The target was a four helix bundle protein from Bacteria candidate phyla.

Target sequence: MDEKYHEKLKRIMDEYVHLIYKLTKTFPKDELFGVVSQLRRAALSVILNYIEGYARLKNKININFLEISYGSLQESKYLVQFSFAEGYLLENDFRRADILASEIGAMLWATLNNKRSDT

Starting nanobody, numbered sequentially rather than by an antibody scheme: QVQLVESGGGLVQAGGSLRLSCTASGRTSSIYEVAWFRQAPGKEREFLATVNWANGITYYMDSVKGRFTISRDKGKNTVYLQMDSLKPEDTAVYYCTALLIENLRKDYWGQGTQVTVSS

The predicted pose of the binder on its target:
């Protein structure tokens, strides 16, 4: 059950980062080193820090990595909302990204809450 | 700092409805996201639904999708959970939680409200 939850969360994080890379390809060229760079970095940081935190399960999960993953998710979610407000994203693309980010955020929030209570 | 107070819990027959409220006070202008969790005796906390404070976008876990509705009223600093078609397995203590924009790693919790669904 814990492994099924973990595999789902990892899968949707991977889906999210691929979606972000796809969507940012059409952003204005003057954002290449602005919003595009920041959003891609934040989205990658979600899955990479999650993998690092989860890999320490037998030696106690390193909550700090999970907290960085969660913070990076919220950063990317803000940047998606910002990008929509600036007109870089179509409404359907924004909704797809925001829904995925919200699902990831909910699952990370639950994971952190239950891990904090175990300490 | 934000304080959260849940209300609206009680005893209800299966198939019935309840509306929970979560009223925030303190630094309510900083609220980023509000979620509902529940915890049945002897079980881990379960994430149910979340609403983004600014844009009102919601996300639901499959276990409650279609039966529960989360909403917010920014003017009253209140988040609601409308629970319809209640089942005995919905019996739990229900908690609202909030994240503030200045520290997305710190969640704030209410005291909880008991919901009991009789068969």
């Amino acid at each position: 059950m814990d492994e099924k939850y973990h595999e789902k969360l990892k899968r949707i994080m991977d889906e999210y980062v691929h979606l972000i890379y796809k969507l940012t390809k059409t952003f204005p060229k003057d954002e290449l080193f602005g919003v595009v760079s920041q959003l891609r970095r934040a989205a990658l940081s979600v899955i990479l820090n999650y993998i690092e935190g989860y890999a320490r399960l037998k030696n106690k999960i390193n909550i700090n990595f999970l907290e960085i993953s969660y913070g990076s998710l919220q950063e990317s979610k803000y940047l998606v909302q910002f990008s929509f407000a600036e007109g870089y994203l179509l409404e359907n693309d924004f909704r797809r990204a925001d829904i995925l980010a919200s699902e990831i955020g909910a699952m990370l929030w639950a994971t952190l809450n239950n891990k904090r209570s175990d300490t | 700092q934000v304080q959260l107070v849940e209300s609206g819990g009680g005893l209800v027959q299966a198939g019935g409805s309840l509306r929970l409220s979560c009223t925030a006070s303190g630094r309510t202008s900083s609220i980023y996201e509000v979620a509902w969790f529940r915890q049945a005796p002897g079980k881990e906390r379960e994430f149910l639904a979340t609403v983004n404070w600014a844009n009102g976008i919601t996300y639901y876990m499959d276990s409650v999708k279609g039966r529960f509705t989360i909403s917010r009223d920014k003017g009253k600093n209140t988040v609601y959970l409308q629970m319809d078609s209640l089942k005995p397995e919905d019996t739990a203590v229900y908690y609202c939680t909030a994240l503030l924009i200045e520290n997305l790693r710190k969640d704030y919790w209410g005291q909880g409200t008991q919901v009991t669904v009789s068969s």

All structures and outcomes here are a model's predictions, and none was checked by experiment.

Round 1 tried Y32I in the binder's CDR1, where Tyr32 hydrogen-bonded to the target's Gln74 and rested against it. The variant's predicted affinity for the target decreased. No reliable pose emerged, but isoleucine has no hydroxyl, so it may have given up that hydrogen bond with nothing in this background to compensate.

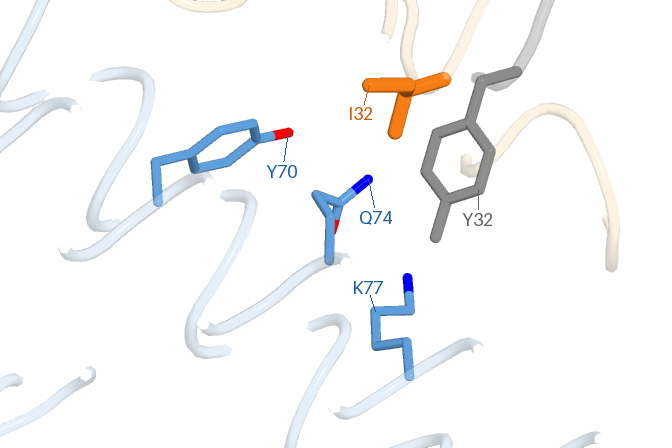
Y32I near the target's Tyr70, Gln74 and Lys77, with the old side chain gray, the new one orange and target residues blue. These views use one predicted model apiece and draw its polar contacts as dashes; only those that persist from model to model count as bonds in the text.

Round 2 paired E33N with G56D. Glu33 in CDR1 formed a salt bridge with the target's Lys77, while Gly56 in CDR2 had no steady contact. If these mutations were made, binding would probably be badly compromised. The model could not place the variant confidently. Losing the salt bridge or replacing a flexible glycine could each have contributed.

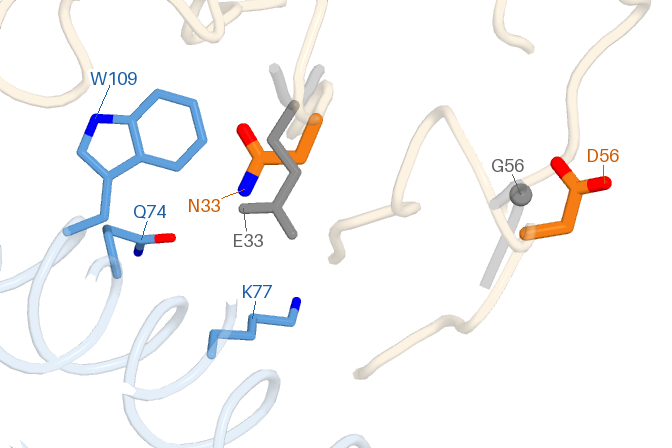
E33N and G56D with the target's Gln74, Lys77 and Trp109.

Round 3 combined E33N with N52E, changing the same salt-bridging glutamate and a CDR2 asparagine that only grazed the target's Lys77 and Gln81. Adding the pair was expected to make binding much weaker. The pose was uncertain, but an acid at position 52 apparently could not stand in for the one at 33.

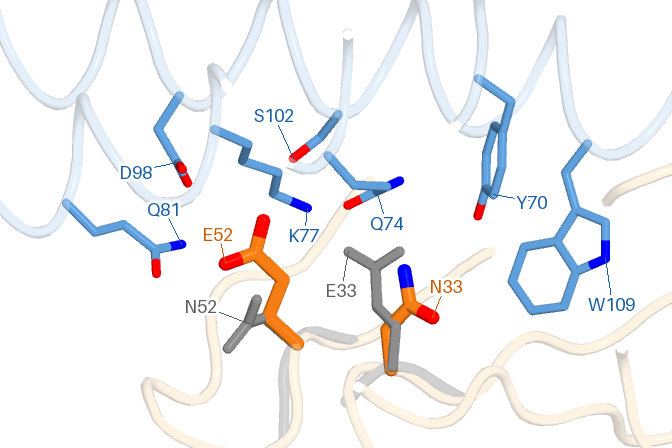
E33N and N52E laid onto the incumbent's pose, near the target's Tyr70, Lys77, Gln81 and Trp109.

Round 4 made T97I and L99I in CDR3. Both original residues lay against the target's Trp109, and Leu99 also touched its Tyr70. Scoring suggested poorer binding, so the starting design remained the incumbent. There was no dependable structure to inspect, though the isoleucines may have been the wrong shape for those aromatic rings.

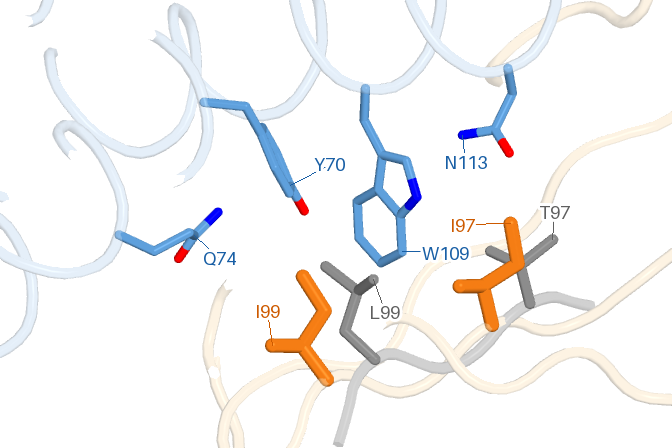
T97I and L99I with the target's Tyr70, Trp109 and Asn113.

Round 5 tried Y32I with V34A. The binder's Tyr32 touched and hydrogen-bonded to the target's Gln74, while Val34, also in CDR1, had no consistent contact. Per the model, binding moved upward, and this variant became the incumbent.

The nanobody shifted on the target, bringing Ile32 against the target's Tyr70 and Ala34 just within reach of its Trp109. The binder's Glu33 traded its salt bridge to Lys77 for a hydrogen bond to Tyr70 and packing against Trp109. In the framework, Phe37 moved from the target's Trp109 to its Asn113, and Phe47 left its Ala106. Since Y32I alone had hurt, V34A made the difference, perhaps by letting CDR1 settle differently. Whether it would have helped without Y32I was not tested.

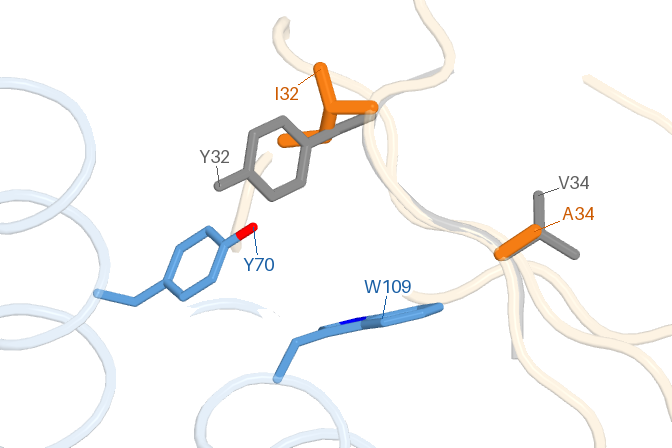
Y32I and V34A beside the target's Tyr70 and Trp109, with the old binder laid onto the new pose.

Round 6 made I57K and Y59N in CDR2. Ile57 now sat against the target's Ile99 and Ser102, and Tyr59 spanned its Tyr5, Glu103, Ala106 and Met107. The variant's computed affinity decreased sharply, and no convincing pose was found. A charged lysine and a small amide were probably poor covers for this partly nonpolar surface.

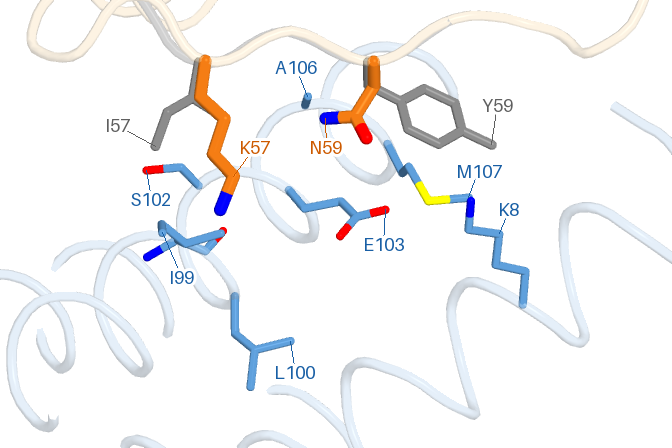
I57K and Y59N overlaid on the incumbent's pose, with the target's Ile99, Ser102, Glu103, Ala106 and Met107.

Round 7 tested E33N alone. The binder's Glu33 hydrogen-bonded to the target's Tyr70 and to the backbone of its Ala106, and leaned on its Trp109. With this mutation, binding would probably be severely compromised. The new contacts could not be established. In this background, the shorter, neutral asparagine may have been unable to satisfy the same partners.

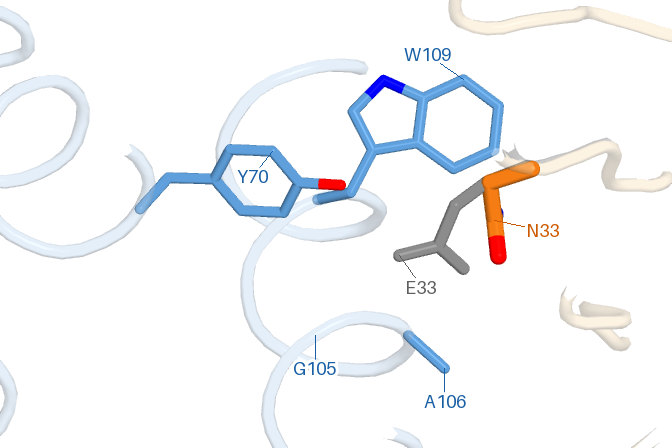
E33N laid onto the incumbent's pose, among the target's Tyr70, Gly105, Ala106 and Trp109.

Round 8 combined I32V with D107S. The binder's Ile32 touched the target's Tyr70. Asp107 in CDR3 hydrogen-bonded to the target's Trp109 and Asn113 and formed a salt bridge with its Arg116. Adding these mutations was predicted to make binding far weaker, and the pose was unresolved. Serine lacks aspartate's charge and reach, which offered a plausible explanation, although trimming Ile32 could also have mattered.

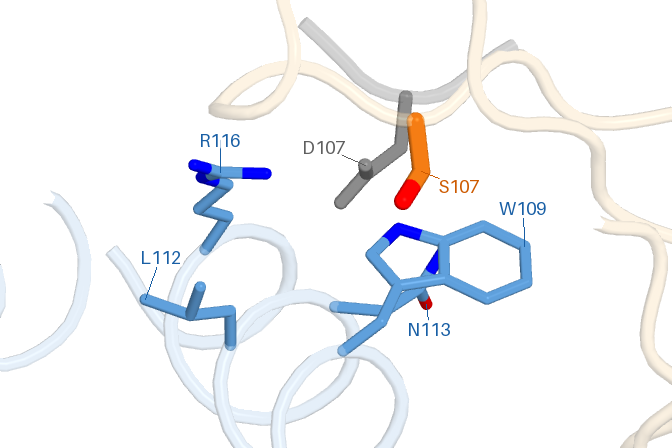
D107S overlaid on the incumbent's pose, near the target's Trp109, Asn113 and Arg116.

Round 9 tried I32L, exchanging the CDR1 isoleucine that rested on the target's Tyr70 for its isomer. Scoring suggested poorer binding, with no trustworthy pose. Because the two side chains are similar in size and hydrophobicity, the position of the branch probably mattered, either for packing or for the loop's shape.

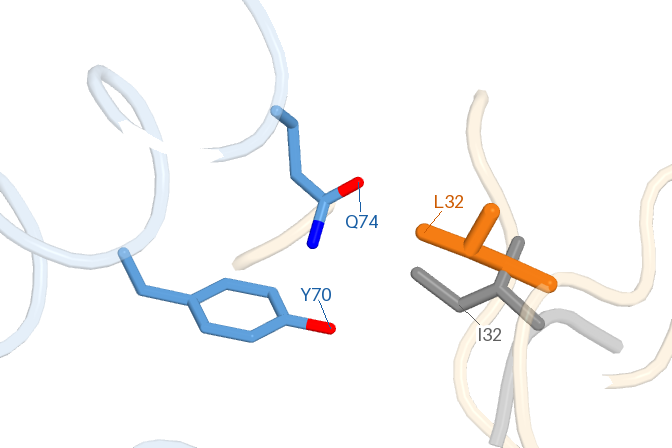
I32L with the target's Tyr70 and Gln74.

Round 10 put E33N and D107S together. The binder's Glu33 engaged the target's Tyr70, Ala106 and Trp109, and its Asp107 engaged the target's Trp109, Asn113 and Arg116. Modelled binding moved downward relative to the incumbent. Lost polar contacts were a likely cause, but without a reliable structure nothing explained why the drop was milder than for E33N alone.

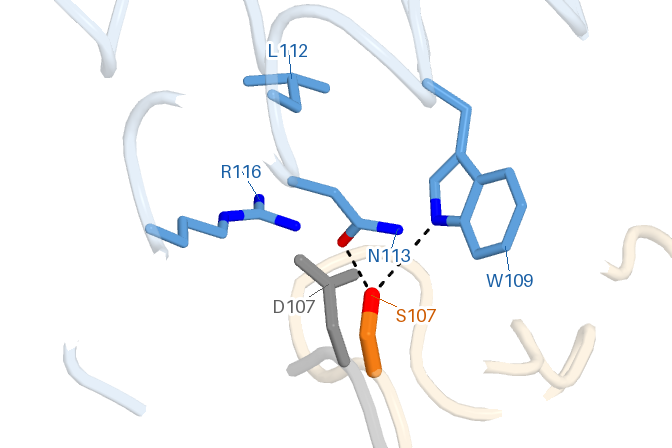
D107S with the target's Trp109, Leu112, Asn113 and Arg116.

Round 11 made T50M and R105E. Thr50 in CDR2 touched the target's Ala106. Arg105 in CDR3 formed a salt bridge with the target's Glu67, and its backbone hydrogen-bonded to the target's Arg116. Predicted affinity decreased steeply, and the model settled on no clear arrangement. The charge reversal could have repelled Glu67, while methionine may have been too long for the space beside Ala106.

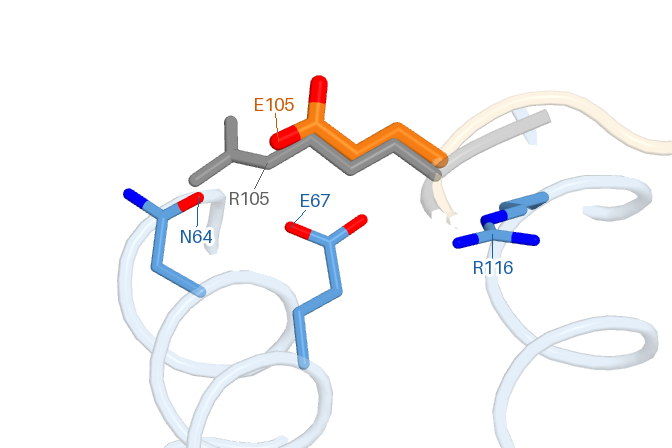
R105E near the target's Asn64, Glu67 and Arg116.

Round 12 tried T50A and R105L, again replacing the threonine on the target's Ala106 and the arginine paired with its Glu67. Adding them was expected to make binding much weaker. The geometry stayed uncertain. This pair introduced neither extra bulk nor a negative charge, so simply losing the salt bridge, the threonine contact or both may have been enough.

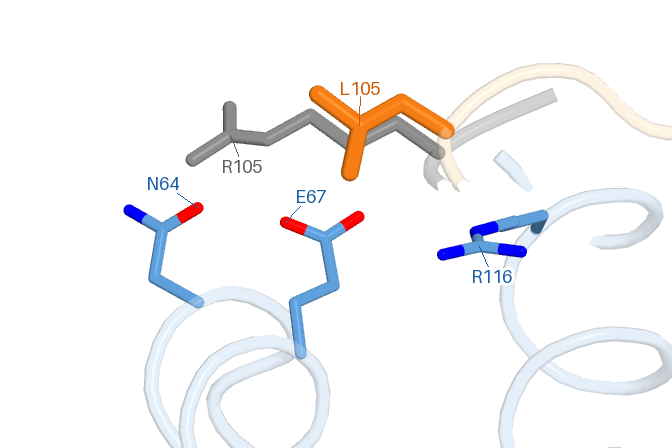
R105L laid onto the incumbent's pose, beside the target's Asn64, Glu67 and Arg116.

Round 13 combined L104P with R105L in CDR3. Leu104 lay against the target's Tyr70, Arg105 paired with its Glu67, and both used their backbones to hydrogen-bond to its Arg116. If these mutations were made, binding would probably be heavily compromised. No firm pose resulted. Besides the loss of arginine's charge, proline might have bent the stretch of backbone that met Arg116.

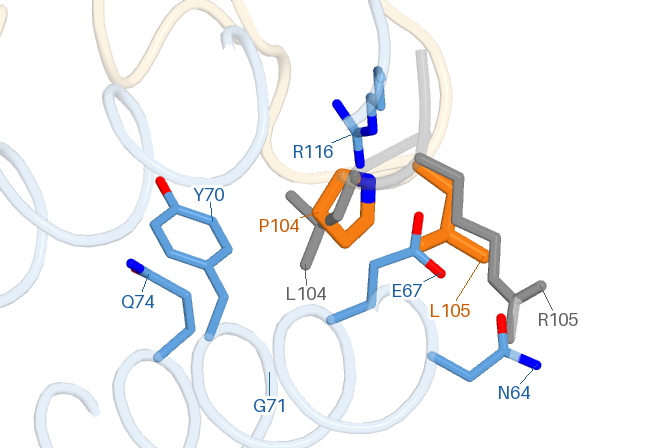
L104P and R105L with the target's Glu67, Tyr70, Gln74 and Arg116.

Round 14 made Y59E and L99I. The binder's Tyr59 covered the target's Tyr5, Glu103, Ala106 and Met107, and its Leu99 touched the target's Tyr70 and Trp109. Scoring suggested far poorer binding and left the placement in doubt. A glutamate near Glu103 could have been repelled as well as losing the ring's packing, but the share due to L99I was unknown.

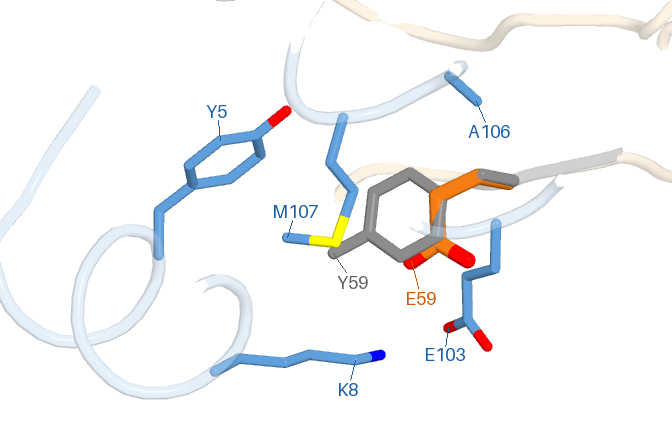
Y59E overlaid on the incumbent's pose, with the target's Tyr5, Lys8, Glu103 and Met107.

Round 15 tested Y59K alone, replacing that same tyrosine on the target's Tyr5, Glu103, Ala106 and Met107. Per the model, binding moved a long way downward, with no credible pose. Variants with neutral, negative and positive polar residues here had now all lost, suggesting that the broad aromatic ring mattered more than charge.

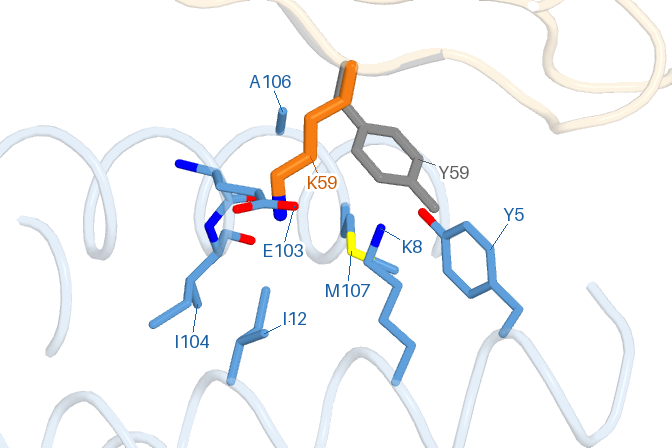
Y59K laid onto the incumbent's pose, near the target's Tyr5, Lys8, Glu103, Ala106 and Met107.

Round 16 tried L99N in CDR3, where the leucine sat against the target's Tyr70 and Trp109. The variant's predicted affinity increased greatly, and it became the incumbent, with Y32I and V34A retained.

Asn99 stayed against the target's Trp109 and now hydrogen-bonded to its Tyr70, while the binder's Ile32 picked up contact with the target's Gln74. Asparagine branches at the same point as leucine but ends in an amide. It probably fitted a similar space while giving the tyrosine's hydroxyl a partner, which leucine could not do.

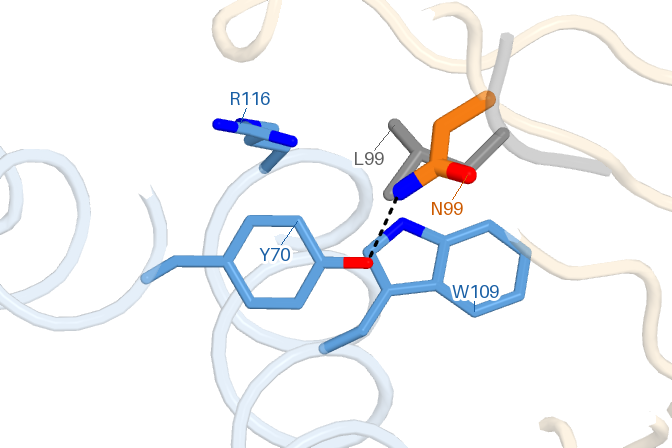
L99N with the target's Tyr70, Trp109 and Arg116.

Round 17 paired I57M with L104S. The binder's Ile57 touched the target's Ile99 and Ser102, and its Leu104 lay on the target's Tyr70 while making a backbone hydrogen bond to Arg116. With these mutations, binding would probably be greatly compromised.

Met57 kept the same partners. Ser104 kept the backbone bond but lost the packing on Tyr70, and the binder's Ile32 and Ile101 both came away from the target's Gln74. Looser packing in that region was a plausible cause, though a cost from methionine could not be excluded.

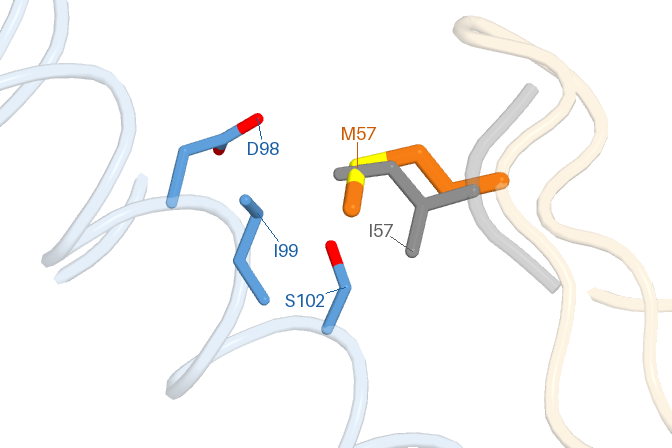
I57M beside the target's Asp98, Ile99 and Ser102.

Round 18 made N99Y and D107T in CDR3. Asn99 hydrogen-bonded to the target's Tyr70 and touched its Trp109, while Asp107 held its Trp109, Asn113 and Arg116. Adding the pair was predicted to make binding far weaker, and the complex could not be modelled with confidence. Tyrosine may have crowded the target's rings, and threonine could not have kept the salt bridge to Arg116.

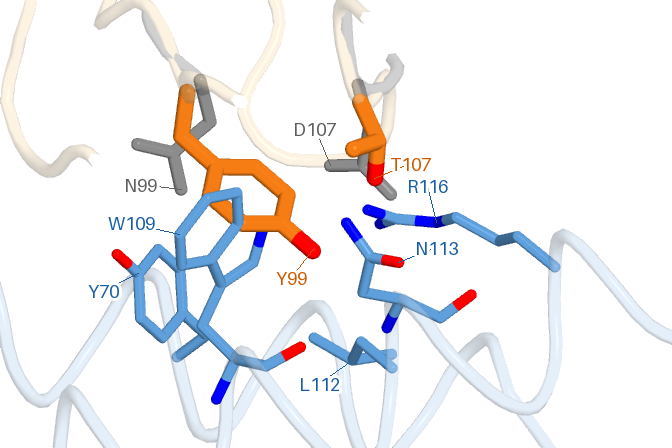
N99Y and D107T overlaid on the incumbent's pose, with the target's Tyr70, Trp109, Asn113 and Arg116.

Round 19 combined E33N with N55Y. The binder's Glu33 hydrogen-bonded to the target's Tyr70 and Ala106 backbone and touched its Gly105 and Trp109. Asn55 in CDR2 hydrogen-bonded to the target's Asp98 and Ser102. Scoring suggested better binding, and both mutations were carried forward.

Asn33 kept the bond to Tyr70 and rested against Ala106 and Trp109, while the binder's Thr50 took over the bond to the Ala106 backbone. Tyr55 still hydrogen-bonded to Asp98, though no longer to Ser102, and lay across both of them and the target's Ile99. The framework's Phe37 and Phe47 gained contact with the target's Asn114 and Tyr5, respectively. Meanwhile, the binder's Ile32, Thr50 and Tyr59 lost their respective packing against the target's Gln74, Trp109 and Ala106.

Every earlier variant containing E33N had lost. The new tyrosine's packing may have outweighed a cost at position 33, or Asn99 may have changed what that position needed. No variant separated these explanations.

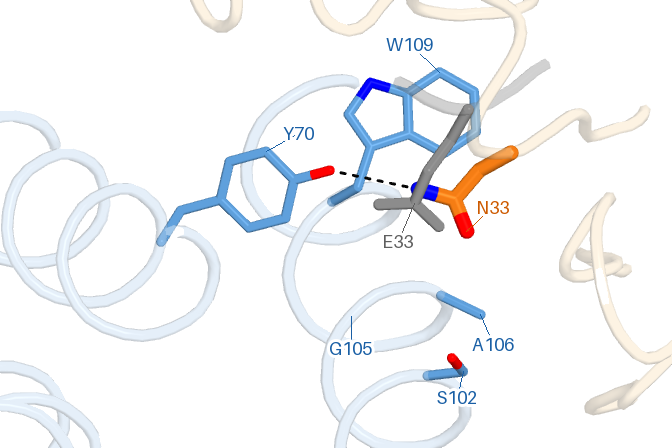
E33N with the target's Tyr70, Gly105, Ala106 and Trp109.

The best design overall came from round 19 and carried Y32I, E33N, V34A, N55Y and L99N. It was predicted to bind far better than the start, with a confidently modelled interface.

Final sequence: QVQLVESGGGLVQAGGSLRLSCTASGRTSSIINAAWFRQAPGKEREFLATVNWAYGITYYMDSVKGRFTISRDKGKNTVYLQMDSLKPEDTAVYYCTANLIENLRKDYWGQGTQVTVSS

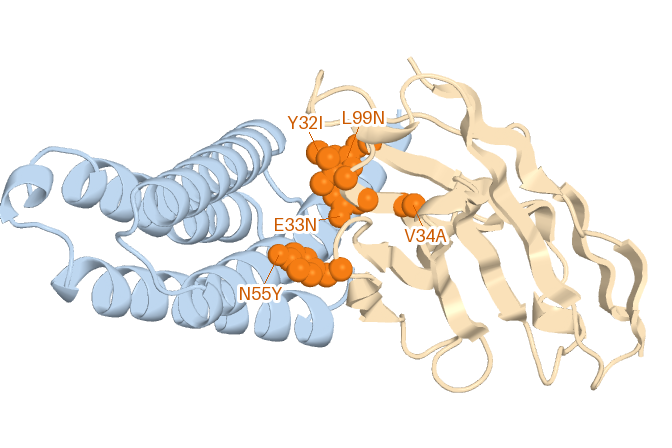
The whole final complex, with the target pale blue, the binder pale orange and the side chains that differ from the start as orange spheres.

Taken together, the predictions favored a binder that surrounded the target's Tyr70 and Trp109 with both packing and hydrogen bonds. The clearest single gain came from asparagine at binder position 99, with Leu104 providing nonpolar contact nearby. Position 33 hydrogen-bonded to Tyr70 as either glutamate or asparagine, but asparagine succeeded only alongside Tyr55 and Asn99. Similarly, Ile32 was favored only with the small Ala34.

Elsewhere in CDR3, the model favored complementary charges, with Arg105 facing the target's Glu67 and Asp107 facing its Arg116 and Trp109. In CDR2 it favored Thr50 beside the target's Ala106, Tyr55 and Ile57 over its Ile99 and Ser102, and Tyr59 against its Tyr5 and Met107. Framework residues, including Phe37, Phe47 and Asp62, extended the interface but were never varied.

The predictions argued most directly against lysine at binder position 59, leucine at 32, and making Y32I or E33N without their accompanying mutations. On the less direct evidence of paired mutations, they also discouraged removing the charges at 105 and 107, replacing Thr50, Ile57 or Leu104, and putting isoleucine or tyrosine at 99.